Side-chain edits in an antibody Fv directed at a Lysinibacillus phage-like protein

Target, a phage-like protein from Lysinibacillus (possibly one domain of it): MPQYKKDDHIINATEKAYEVLYASRGYVPTTEESEYIELYGLSYEELDALQNEMLKKFLDQEEIEYKSRATKKELIALILGDEGVMDGTNGTENTHSNESK

Starting Fv: VH: EVKLQQSGAELVKPGASVKLSCTASGFTFTILFSHWVKQRPGQGLEWIGRILIRKGIAKYDPKFQGKATITVDMYSNIAYLRLTSLTSEDTAVYYCGREELRNHTFLWGAGTTVTVSS VL: DIELTQSPSSVPVTLGESVSISCRSSTSLQRIDGKTRLYWFLQRPGQSPQLLIYYATNRASGVSDRFSGSGSGTDFTLRISRVEAGDFGVYYCLQRSHRPYTFGSGTKLEIK

The predicted pose of the binder on its target:
């Protein structure tokens, strides 16, 4: 049965009951377990297929900063790290400045 | 070839702190996690947490929050595990793991034995 | 926390025979991205663990094709064909679909 949350109070209700009884009272859908997102290990193409909102939600979860005006390409680069090479060699000119501190 | 070297065994008193190290050599991964895993004598494996090496951002199993702190020095390629307020329950072998998800590599160190003796 | 229950806890096996080891998760390990982040490790006596299988079915680099992983959702199996002396030890499953990451209880493979 779906879960809904207001502050620290969690209820179980059908979607219909939520719409009728609880939505106007400030409850919102929650799945505490499904709130965790794992995007590490996805390819560029798999990440590009996701909405920017999902990419940003993941970066926020991981506490990785990004520009408010970041493009999708820039968001994906933060998730993938540098251009990524087998054997761990970084071949791009930007890697050292991005990894400082 | 990546090799992992963990610091030597520790014999410590209850209430003390200890800092374990895990040095990687061989090459640098692009997306790297350093994991720490606990194994008590004769028991199974228990995940403590991991750190995203290039950002220094660590995530933990909640039951190790306050007990364990994971840090990294990416210039020397060393990951650390600090354990505080040691008790006999902390007597274990502590393994470091280094992971690169792009090529599905997960390498383990040989482990560091910590013995908390009253 | 996600509980991974491995069965059997111990299995004696004759060299050259095949064996299957089970890992059951308390919750589905499939995420919306279609990935099932279940891993299998072997810890030989006195050694650190070694990765065998990632994402439930894929063999890690350098791992013999005698090892195969299968399953989805909550039920997973590691099959070991033509068991060799180097295969004995304790096998662990690990899930990374949910945080915190959790290991299974372990299955000890013993030479009969």
């Amino acid at each position: 049965m779906p879960q809904y949350k207001k502050d620290d109070h969690i209820i179980n209700a059908t979607e219909k009951a939520y719409e009728v009884l609880y939505a106007s009272r400030g409850y919102v859908p929650t799945t505490e377990e499904s709130e965790y997102i794992e995007l590490y290990g996805l390819s560029y193409e798999e990440l590009d297929a996701l909405q920017n909102e999902m990419l940003k939600k993941f970066l926020d979860q991981e506490e990785i900063e990004y520009k408010s005006r970041a493009t999708k390409k820039e968001l994906i680069a933060l998730i993938l790290g540098d251009e990524g090479v087998m054997d761990g060699t970084n071949g791009t000119e930007n890697t050292h400045s991005n990894e400082s501190k | 070839e990546v090799k992992l070297q963990q610091s030597g065994a520790e014999l410590v008193k209850p209430g003390a702190s200890v800092k374990l190290s895990c040095t990687a050599s061989g090459f640098t991964f692009t997306i790297l996690f350093s994991h720490w895993v606990k194994q008590r004598p004769g028991q199974g494996l228990e995940w403590i947490g991991r750190i995203l090496i290039r950002k220094g951002i660590a995530k933990y199993d909640p039951k190790f929050q306050g007990k364990a702190t994971i840090t990294v020095d990416m210039y020397s390629n060393i990951a650390y595990l600090r354990l505080t307020s040691l008790t006999s329950e902390d007597t274990a072998v502590y393994y470091c793991g280094r992971e690169e998800l792009r090529n599905h590599t997960f390498l383990w160190g040989a482990g560091t034995t910590v013995t908390v003796s009253s | 926390d996600i509980e991974l229950t491995q069965s059997p806890s111990s299995v004696p096996v004759t060299l050259g025979e095949s064996v299957s080891i089970s890992c059951r998760s308390s919750t589905s390990l499939q995420r919306i991205d279609g990935k099932t982040r279940l891993y299998w490790f072997l810890q030989r006596p006195g050694q650190s663990p070694q990765l065998l299988i990632y994402y439930a079915t894929n063999r890690a680099s350098g791992v013999s094709d005698r090892f195969s992983g299968s399953g989805s959702g909550t039920d997973f199996t590691l099959r070991i064909s033509r068991v060799e002396a180097g295969d004995f030890g304790v096998y662990y499953c690990l899930q990374r679909s949910h945080r915190p990451y959790t290991f299974g209880s372990g299955t000890k493979l013993e030479i009969k």

Binder residues carry H: for the heavy chain or L: for the light chain, and target residues have no prefix. Numbering is sequential along each chain. All structures and binding outcomes are computational estimates, and none has been measured.

The site includes a target loop from Tyr36 to Leu42, the acidic residues Glu46, Glu62 and Glu63, and the nonpolar Ile64 and Leu78. In the starting model, H:Phe33 and H:Leu101 rest against Tyr40, while L:Arg31 and L:Arg37 hydrogen-bond to the loop's backbone. Salt bridges join H:Arg50 and L:Arg99 to Glu62, H:Lys59 to Glu63, and L:Lys35 to Glu46. Each mutant is built on and compared with the template, the best design so far.

(1) Changing L:arginine 37 to threonine in CDR-L1 leaves predicted binding unchanged. The arginine lies against Glu38 and hydrogen-bonds to its backbone, whereas threonine makes no lasting contact. The pose shifts and L:Arg31 loses its bond to the Tyr36 backbone, so these bonds appear dispensable in the starting design, which remains the template.

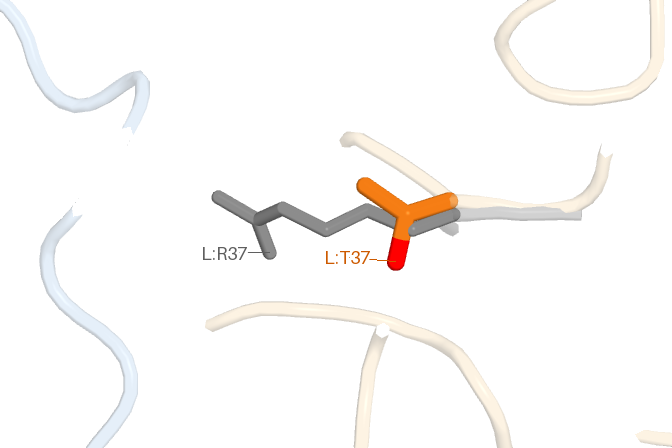
L:Arg37 (gray) to threonine (orange), with the old binder laid onto the new pose; target residues, blue in other close-ups, are too distant to be drawn. These views use one predicted model apiece and draw its polar contacts as dashes; the text goes by what most predictions agree on, which may be fewer bonds.

(2) With H:isoleucine 31 changed to phenylalanine in CDR-H1, the mutant is predicted to bind better and becomes the template. Neither side chain touches the target consistently. The pose shifts and L:Tyr101 loses its hydrogen bond to Tyr36, but the contacts do not explain the gain.

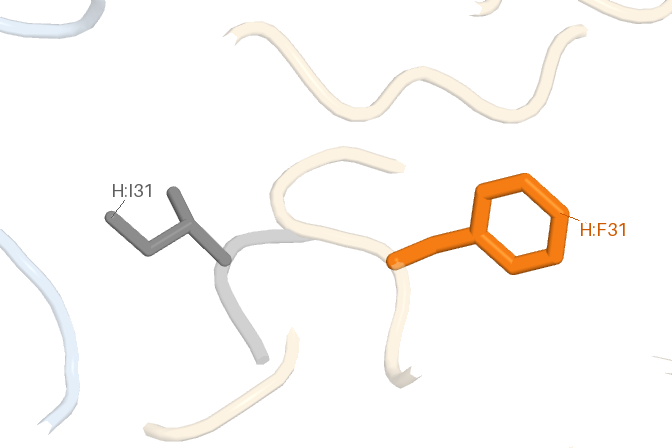
H:Ile31 to phenylalanine, with the old binder laid onto the new pose and no target residue near enough to draw.

(3) Editing L:arginine 37 to phenylalanine improves predicted binding, and the edit is kept. The backbone bond to Glu38 gives way to a glancing contact with Tyr40, and L:Asp33 now sits near the like-charged Glu46. Since threonine brings no gain here, the benefit probably comes from the aromatic ring more than from removing arginine.

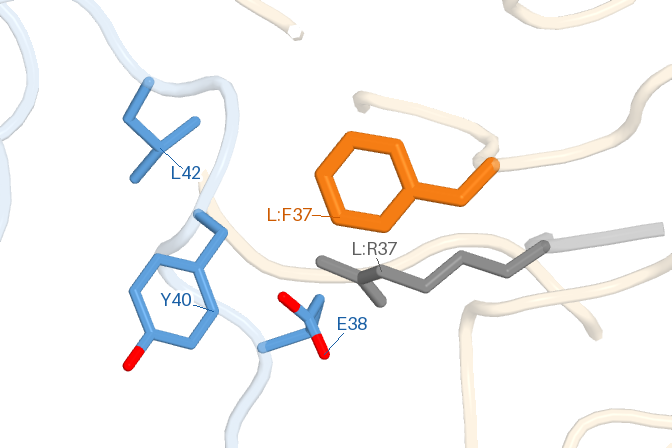
L:Arg37 to phenylalanine, with target Glu38, Tyr40 and Leu42.

(4) When H:isoleucine 57 is changed to threonine in CDR-H2, computed binding goes down. Isoleucine grazes Glu62, Glu63 and Ile64, while the smaller, polar threonine grazes only Glu62. The pose shifts, restoring the L:Tyr101 bond to Tyr36 but removing the packing of H:Lys59 against Glu62 and of L:His98 against Tyr36. These indirect losses may explain the decline, and isoleucine stays.

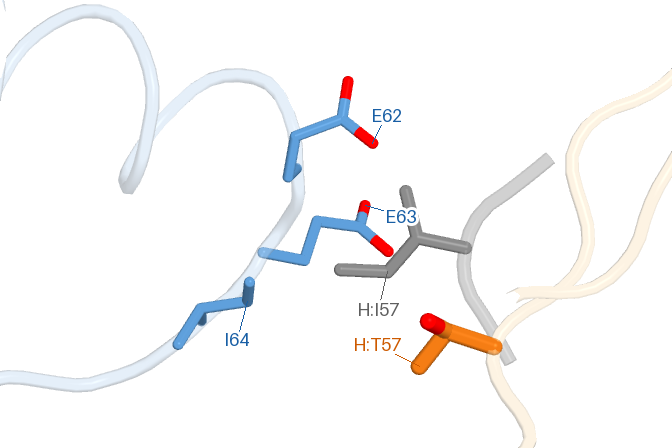
H:Ile57 to threonine, with target Glu62, Glu63 and Ile64.

(5) The edits H:lysine 55 to tyrosine in CDR-H2 and L:aspartate 33 to alanine in CDR-L1 together raise computed binding, and both are carried forward. H:Tyr55 trades the lysine's salt bridge with Glu83 for packing against Ile64 and Leu78 and a hydrogen bond to the Leu78 backbone. L:Ala33 removes a negative charge beside Glu46 and fits against that residue and Leu42. L:Arg96 also gains a bond to the Tyr40 backbone. Added packing and relieved repulsion are both plausible causes, and their shares cannot be separated.

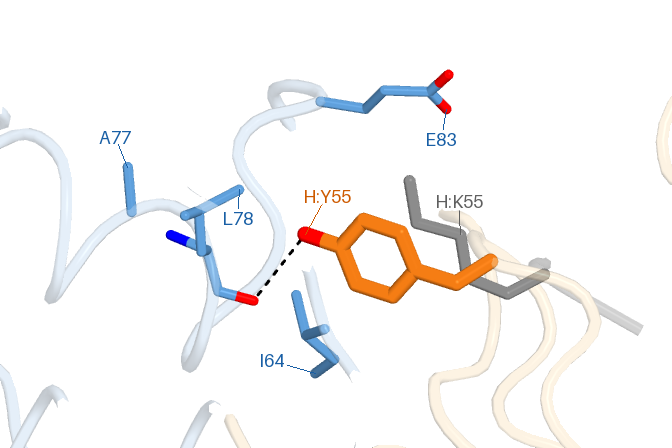
H:Lys55 to tyrosine, with target Ile64, Ala77, Leu78 and Glu83.

(6) Changing H:isoleucine 57 to histidine has little effect on predicted binding, and the template stands. Packing moves from Ile64 to Glu63, whose backbone also hydrogen-bonds to the histidine. The new bond may be offset elsewhere, as H:Lys59 loses its Glu63 salt bridge, H:Leu52 its packing with Ile64, and H:Tyr55 its packing with Leu78.

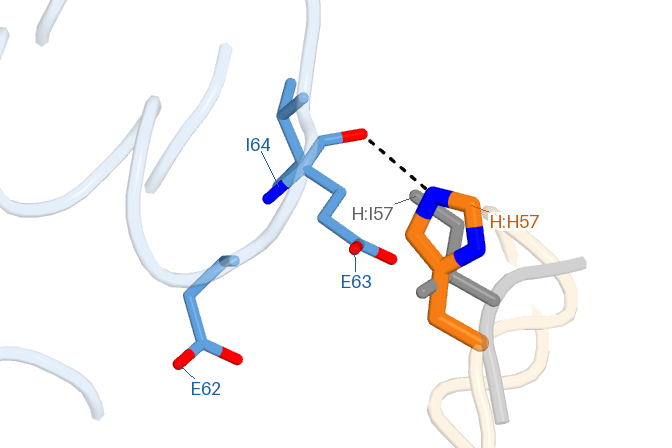
H:Ile57 to histidine, with target Glu62, Glu63 and Ile64.

(7) A mutant combining H:leucine 101 to tyrosine in CDR-H3 with L:arginine 96 to leucine in CDR-L3 is predicted to bind worse and is set aside. H:Tyr101 keeps the contacts with Tyr40 and Gly41 and adds Leu80. L:Leu96 only brushes Glu38, lacking the arginine's salt bridge to it and hydrogen bond to the Tyr40 backbone. The pose shifts and new hydrogen bonds form elsewhere, apparently without making up for these losses.

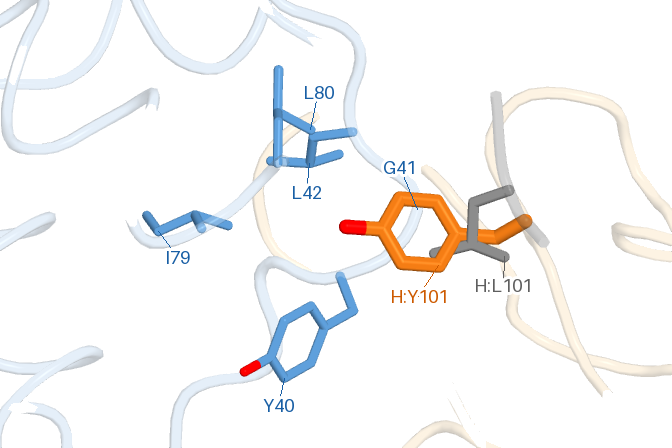
H:Leu101 to tyrosine, with target Tyr40, Gly41, Leu42, Ile79 and Leu80.

(8) With L:arginine 31 changed to glutamine and L:isoleucine 32 to leucine, both in CDR-L1, predicted binding is improved, and the mutant becomes the template. Where arginine bonds to the backbone of Tyr36, glutamine bonds to those of Tyr36 and Glu38 and also lies against Glu38. Its amide can both donate and accept hydrogen bonds, which suits exposed backbone. L:Leu32 keeps the contacts with Leu50 and Met54 but not Leu39. Elsewhere, H:Ile57 loses its Ile64 packing and H:Arg102 a bond to the Leu80 backbone. Neither edit can be credited alone.

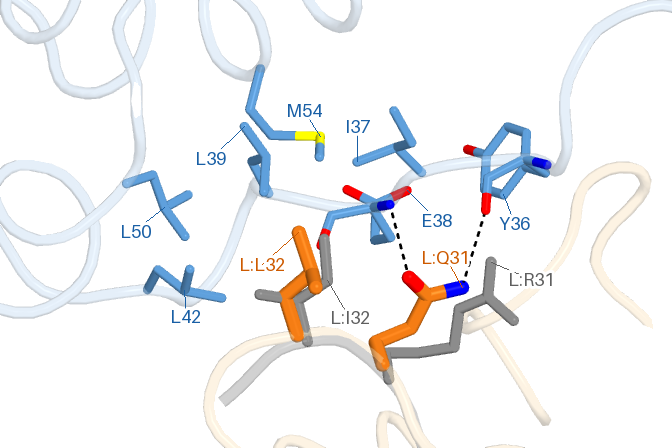
L:Arg31 to glutamine and L:Ile32 to leucine, with target Tyr36 through Leu39, Leu42, Leu50 and Met54.

(9) Pairing L:phenylalanine 37 to tyrosine with L:serine 97 to arginine in CDR-L3 reduces predicted binding, so neither edit is kept. In this template L:Phe37 covers Glu38, Tyr40 and Gly41, whereas tyrosine packs only against Glu38 and bonds to the Tyr40 backbone. L:Arg97 replaces the serine's faint contacts with a bond to the Tyr36 backbone, while L:Gln31 loses its own bond there and L:Leu32 loses Met54. The new bonds may come at the expense of better contacts.

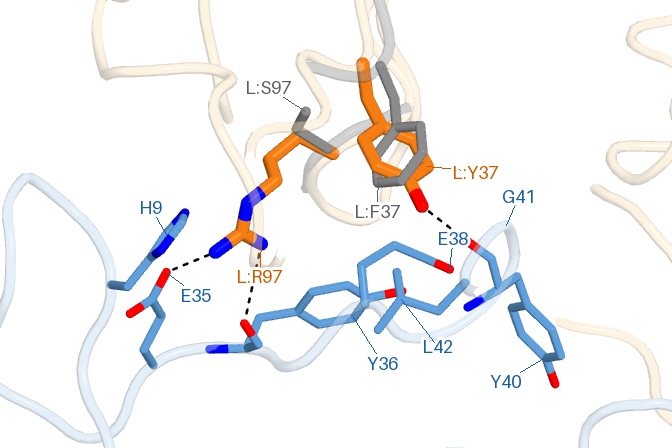
L:Phe37 to tyrosine and L:Ser97 to arginine, with the old binder laid onto the new pose and target residues including Tyr36, Glu38, Tyr40 and Gly41.

(10) After the edits H:leucine 101 to tyrosine and H:arginine 102 to glutamine, both in CDR-H3, computed binding holds level and the template is retained. H:Tyr101 exchanges the leucine's Tyr40 contact for packing and a backbone hydrogen bond at Leu80. H:Gln102 gives up the arginine's packing and salt bridge with Glu83. Either the effects cancel or both are small.

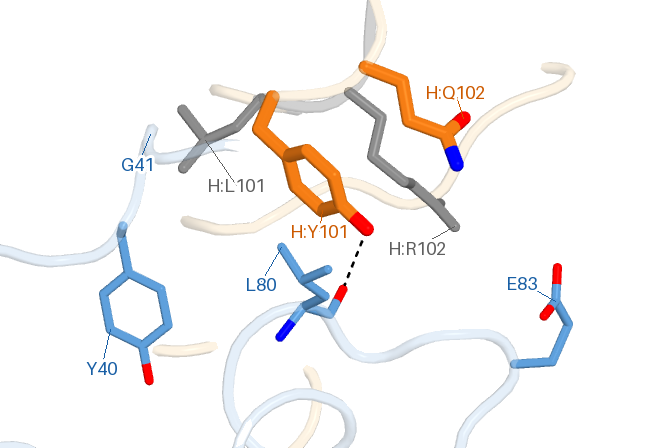
H:Leu101 to tyrosine and H:Arg102 to glutamine, with target Tyr40, Gly41, Leu80 and Glu83.

(11) The mutant with H:arginine 102 changed to glutamine and L:threonine 36 to asparagine is predicted to bind about as well as the template, which stays. The Glu83 salt bridge again disappears, and L:Tyr55 gains contact with Gly41. In CDR-L1, neither L:Thr36 nor its replacement steadily engages the target, which may be why that exchange is tolerated.

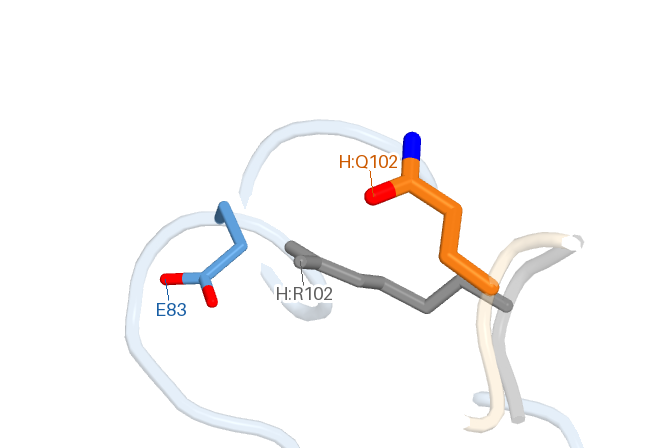
H:Arg102 to glutamine, with target Glu83.

(12) Changing L:arginine 96 to glutamine lowers computed binding, and arginine is retained. The salt bridge to Glu38 and the bond to the Tyr40 backbone are replaced by marginal contacts with Tyr36 and Glu38, and L:Phe37 loses its Tyr40 packing. This single edit suggests that the arginine's charge and reach matter, and that its loss also contributes to the decline in mutant 7.

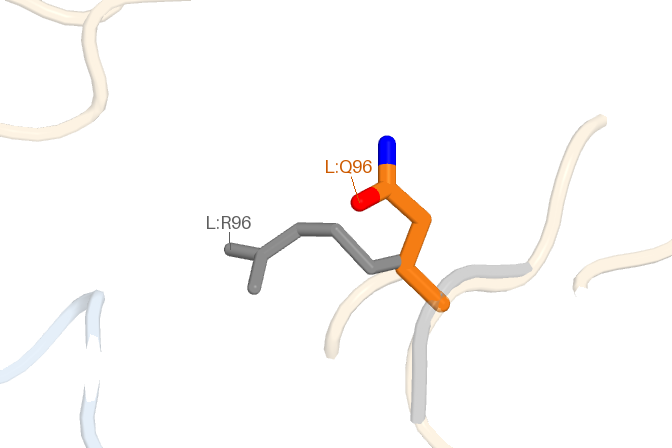
L:Arg96 to glutamine, with the old binder laid onto the new pose and no target residue near enough to draw.

(13) On its own, H:leucine 101 to tyrosine leaves predicted binding unchanged and is not adopted. The larger ring meets Gly41 and Leu80 instead of Tyr40, seemingly an even exchange of packing surfaces.

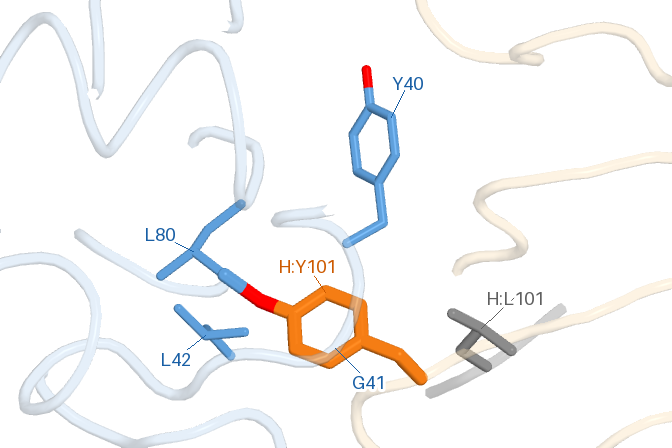
H:Leu101 to tyrosine, with target Tyr40, Gly41, Leu42 and Leu80.

(14) With L:phenylalanine 37 changed to tyrosine and L:arginine 96 to tyrosine, the mutant is predicted to bind worse and is dropped. L:Tyr37 keeps Glu38 but loses Tyr40 and Gly41. L:Tyr96 merely skims Glu38, without the arginine's salt bridge or backbone bond. CDR-L1 also loses packing with Leu42 and Met54, although the heavy chain gains backbone bonds at Ile79 and Leu80. Given mutant 12, losing the arginine could be enough to explain the result.

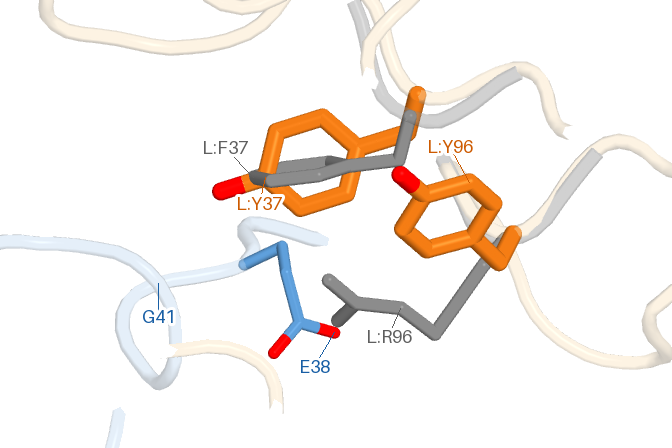
L:Phe37 and L:Arg96 each to tyrosine, with the old binder laid onto the new pose and target Glu38 and Gly41.

(15) Combining H:arginine 102 to glutamine with L:tyrosine 101 to phenylalanine in CDR-L3 makes no clear difference to computed binding, so the template stands. The Glu83 bridge is lost, and L:Phe101 settles against Tyr36, which the tyrosine only grazes. H:Arg50 switches its salt bridge from Glu62 to Glu38, and L:Arg99 loses its hydrogen bond to Tyr36. This polar network appears able to rearrange at little net cost.

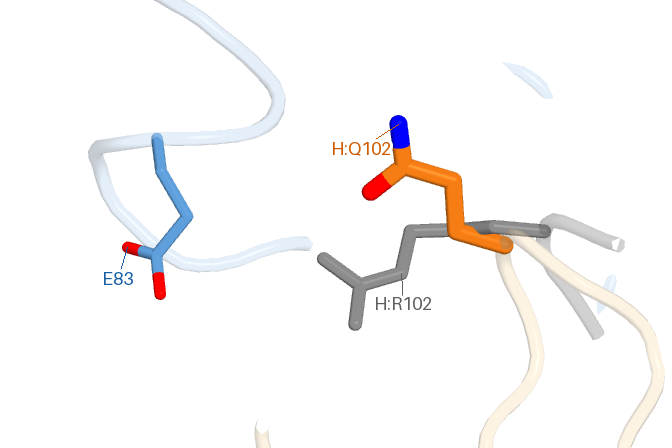
H:Arg102 to glutamine, shown with target Glu83.

(16) When L:glutamine 31 is changed to arginine and L:phenylalanine 37 to tyrosine, predicted binding is greatly reduced, and both edits are discarded. L:Arg31 gains a salt bridge with Glu35 and keeps the Tyr36 backbone bond, but lacks the glutamine's contacts with Glu38. L:Tyr37 retains Glu38 and Gly41 but not Tyr40, and L:Arg96 loses its bond to the Tyr40 backbone. The large drop plausibly reflects loosening at several points along one loop.

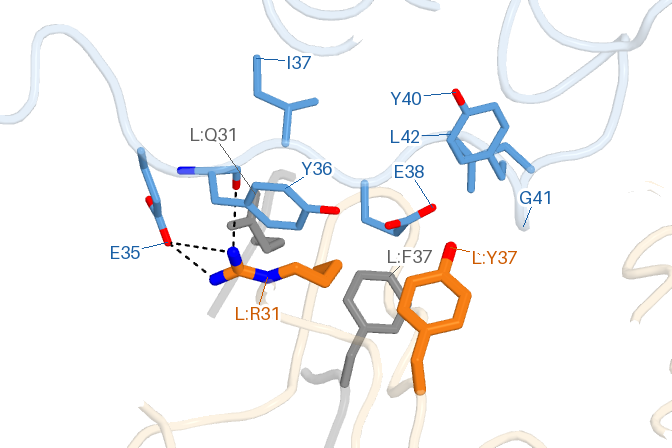
L:Gln31 to arginine and L:Phe37 to tyrosine, with target Glu35 through Glu38 and Tyr40 through Leu42.

(17) The edits H:leucine 101 to valine and L:phenylalanine 37 to methionine bring computed binding down and are not kept. Valine preserves the Tyr40 contact and adds Gly41, while methionine reaches Glu38 and Gly41 but misses Tyr40. L:Gln31 loses its Tyr36 bond, and L:Leu32 its Leu50 contact. A flexible chain may support CDR-L1 less well than a rigid ring, although valine could also contribute.

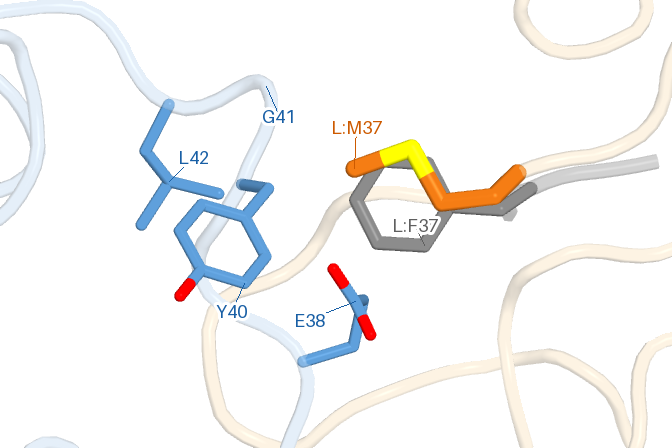
L:Phe37 to methionine, with target Glu38, Tyr40, Gly41 and Leu42.

(18) With H:arginine 102 to glutamine as the only edit, predicted binding is unchanged and the template is retained. The packing and salt bridge with Glu83 vanish without replacement. In agreement with mutants 10, 11 and 15, this bridge appears to contribute little.

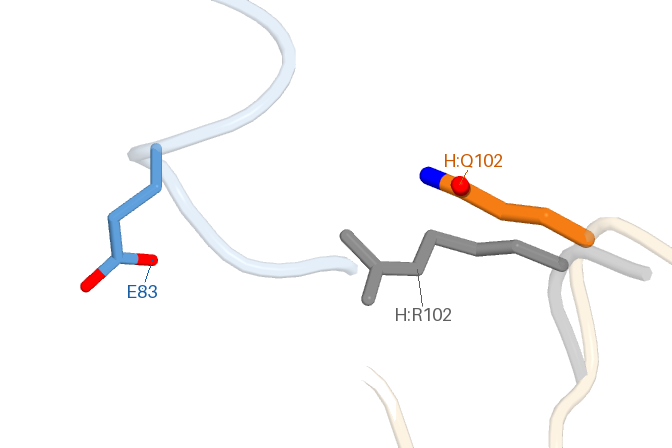
H:Arg102 to glutamine, drawn with target Glu83.

The best design overall is mutant 8, which is predicted to bind far better than the starting Fv and has a confidently modelled interface. It carries H:Phe31, H:Tyr55, L:Gln31, L:Leu32, L:Ala33 and L:Phe37.

Final Fv: VH: EVKLQQSGAELVKPGASVKLSCTASGFTFTFLFSHWVKQRPGQGLEWIGRILIRYGIAKYDPKFQGKATITVDMYSNIAYLRLTSLTSEDTAVYYCGREELRNHTFLWGAGTTVTVSS VL: DIELTQSPSSVPVTLGESVSISCRSSTSLQQLAGKTFLYWFLQRPGQSPQLLIYYATNRASGVSDRFSGSGSGTDFTLRISRVEAGDFGVYYCLQRSHRPYTFGSGTKLEIK

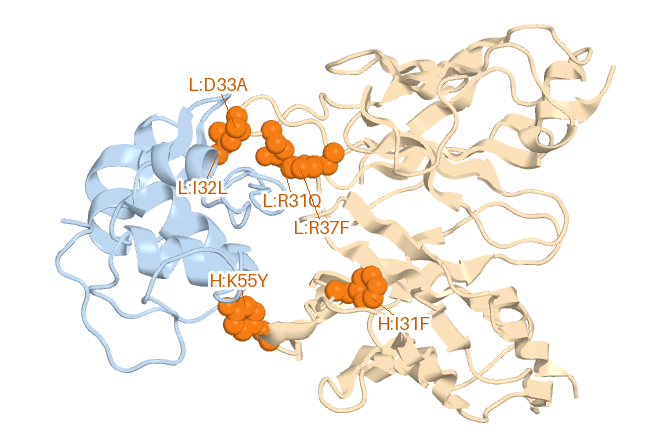
The final complex, with the target in pale blue, the binder in pale orange and the side chains that differ from the start as orange spheres.

The predictions favor a binder that closely follows the target loop from Tyr36 to Leu42. Single edits support L:Phe37, whose ring covers Glu38, Tyr40 and Gly41, and L:Arg96, whose long cationic side chain reaches both Glu38 and the Tyr40 backbone. L:Gln31, an amide that bonds to backbone, and L:Leu32, a nonpolar partner for Leu50 and Met54, are favored as a pair. H:Leu32, H:Phe33, H:Leu52 and H:Leu101 surround Tyr40 with further nonpolar surface.

The models also favor, jointly, the aromatic hydrogen-bond donor H:Tyr55 near Ile64 and Leu78 and the small, neutral L:Ala33 beside Glu46. H:Phe31 helps for no evident reason, and H:Ile57 tolerates histidine but not threonine. Basic residues pair with Glu46 (L:Lys35), Glu62 (H:Arg50 and L:Arg99) and Glu63 (H:Lys59) in both the starting and final models, though none is tested directly. H:Leu101 accepts tyrosine and H:Arg102 accepts glutamine without clear effect.

The predictions argue against neutral replacements for L:Arg96 and probably against an acidic side chain beside Glu46. Tyrosine or methionine in place of L:Phe37 also looks unfavorable, although each appears only alongside another edit. An extra hydrogen bond or salt bridge brings no predicted gain in these mutants when the established contacts around Glu38 and Tyr40 are lost with it.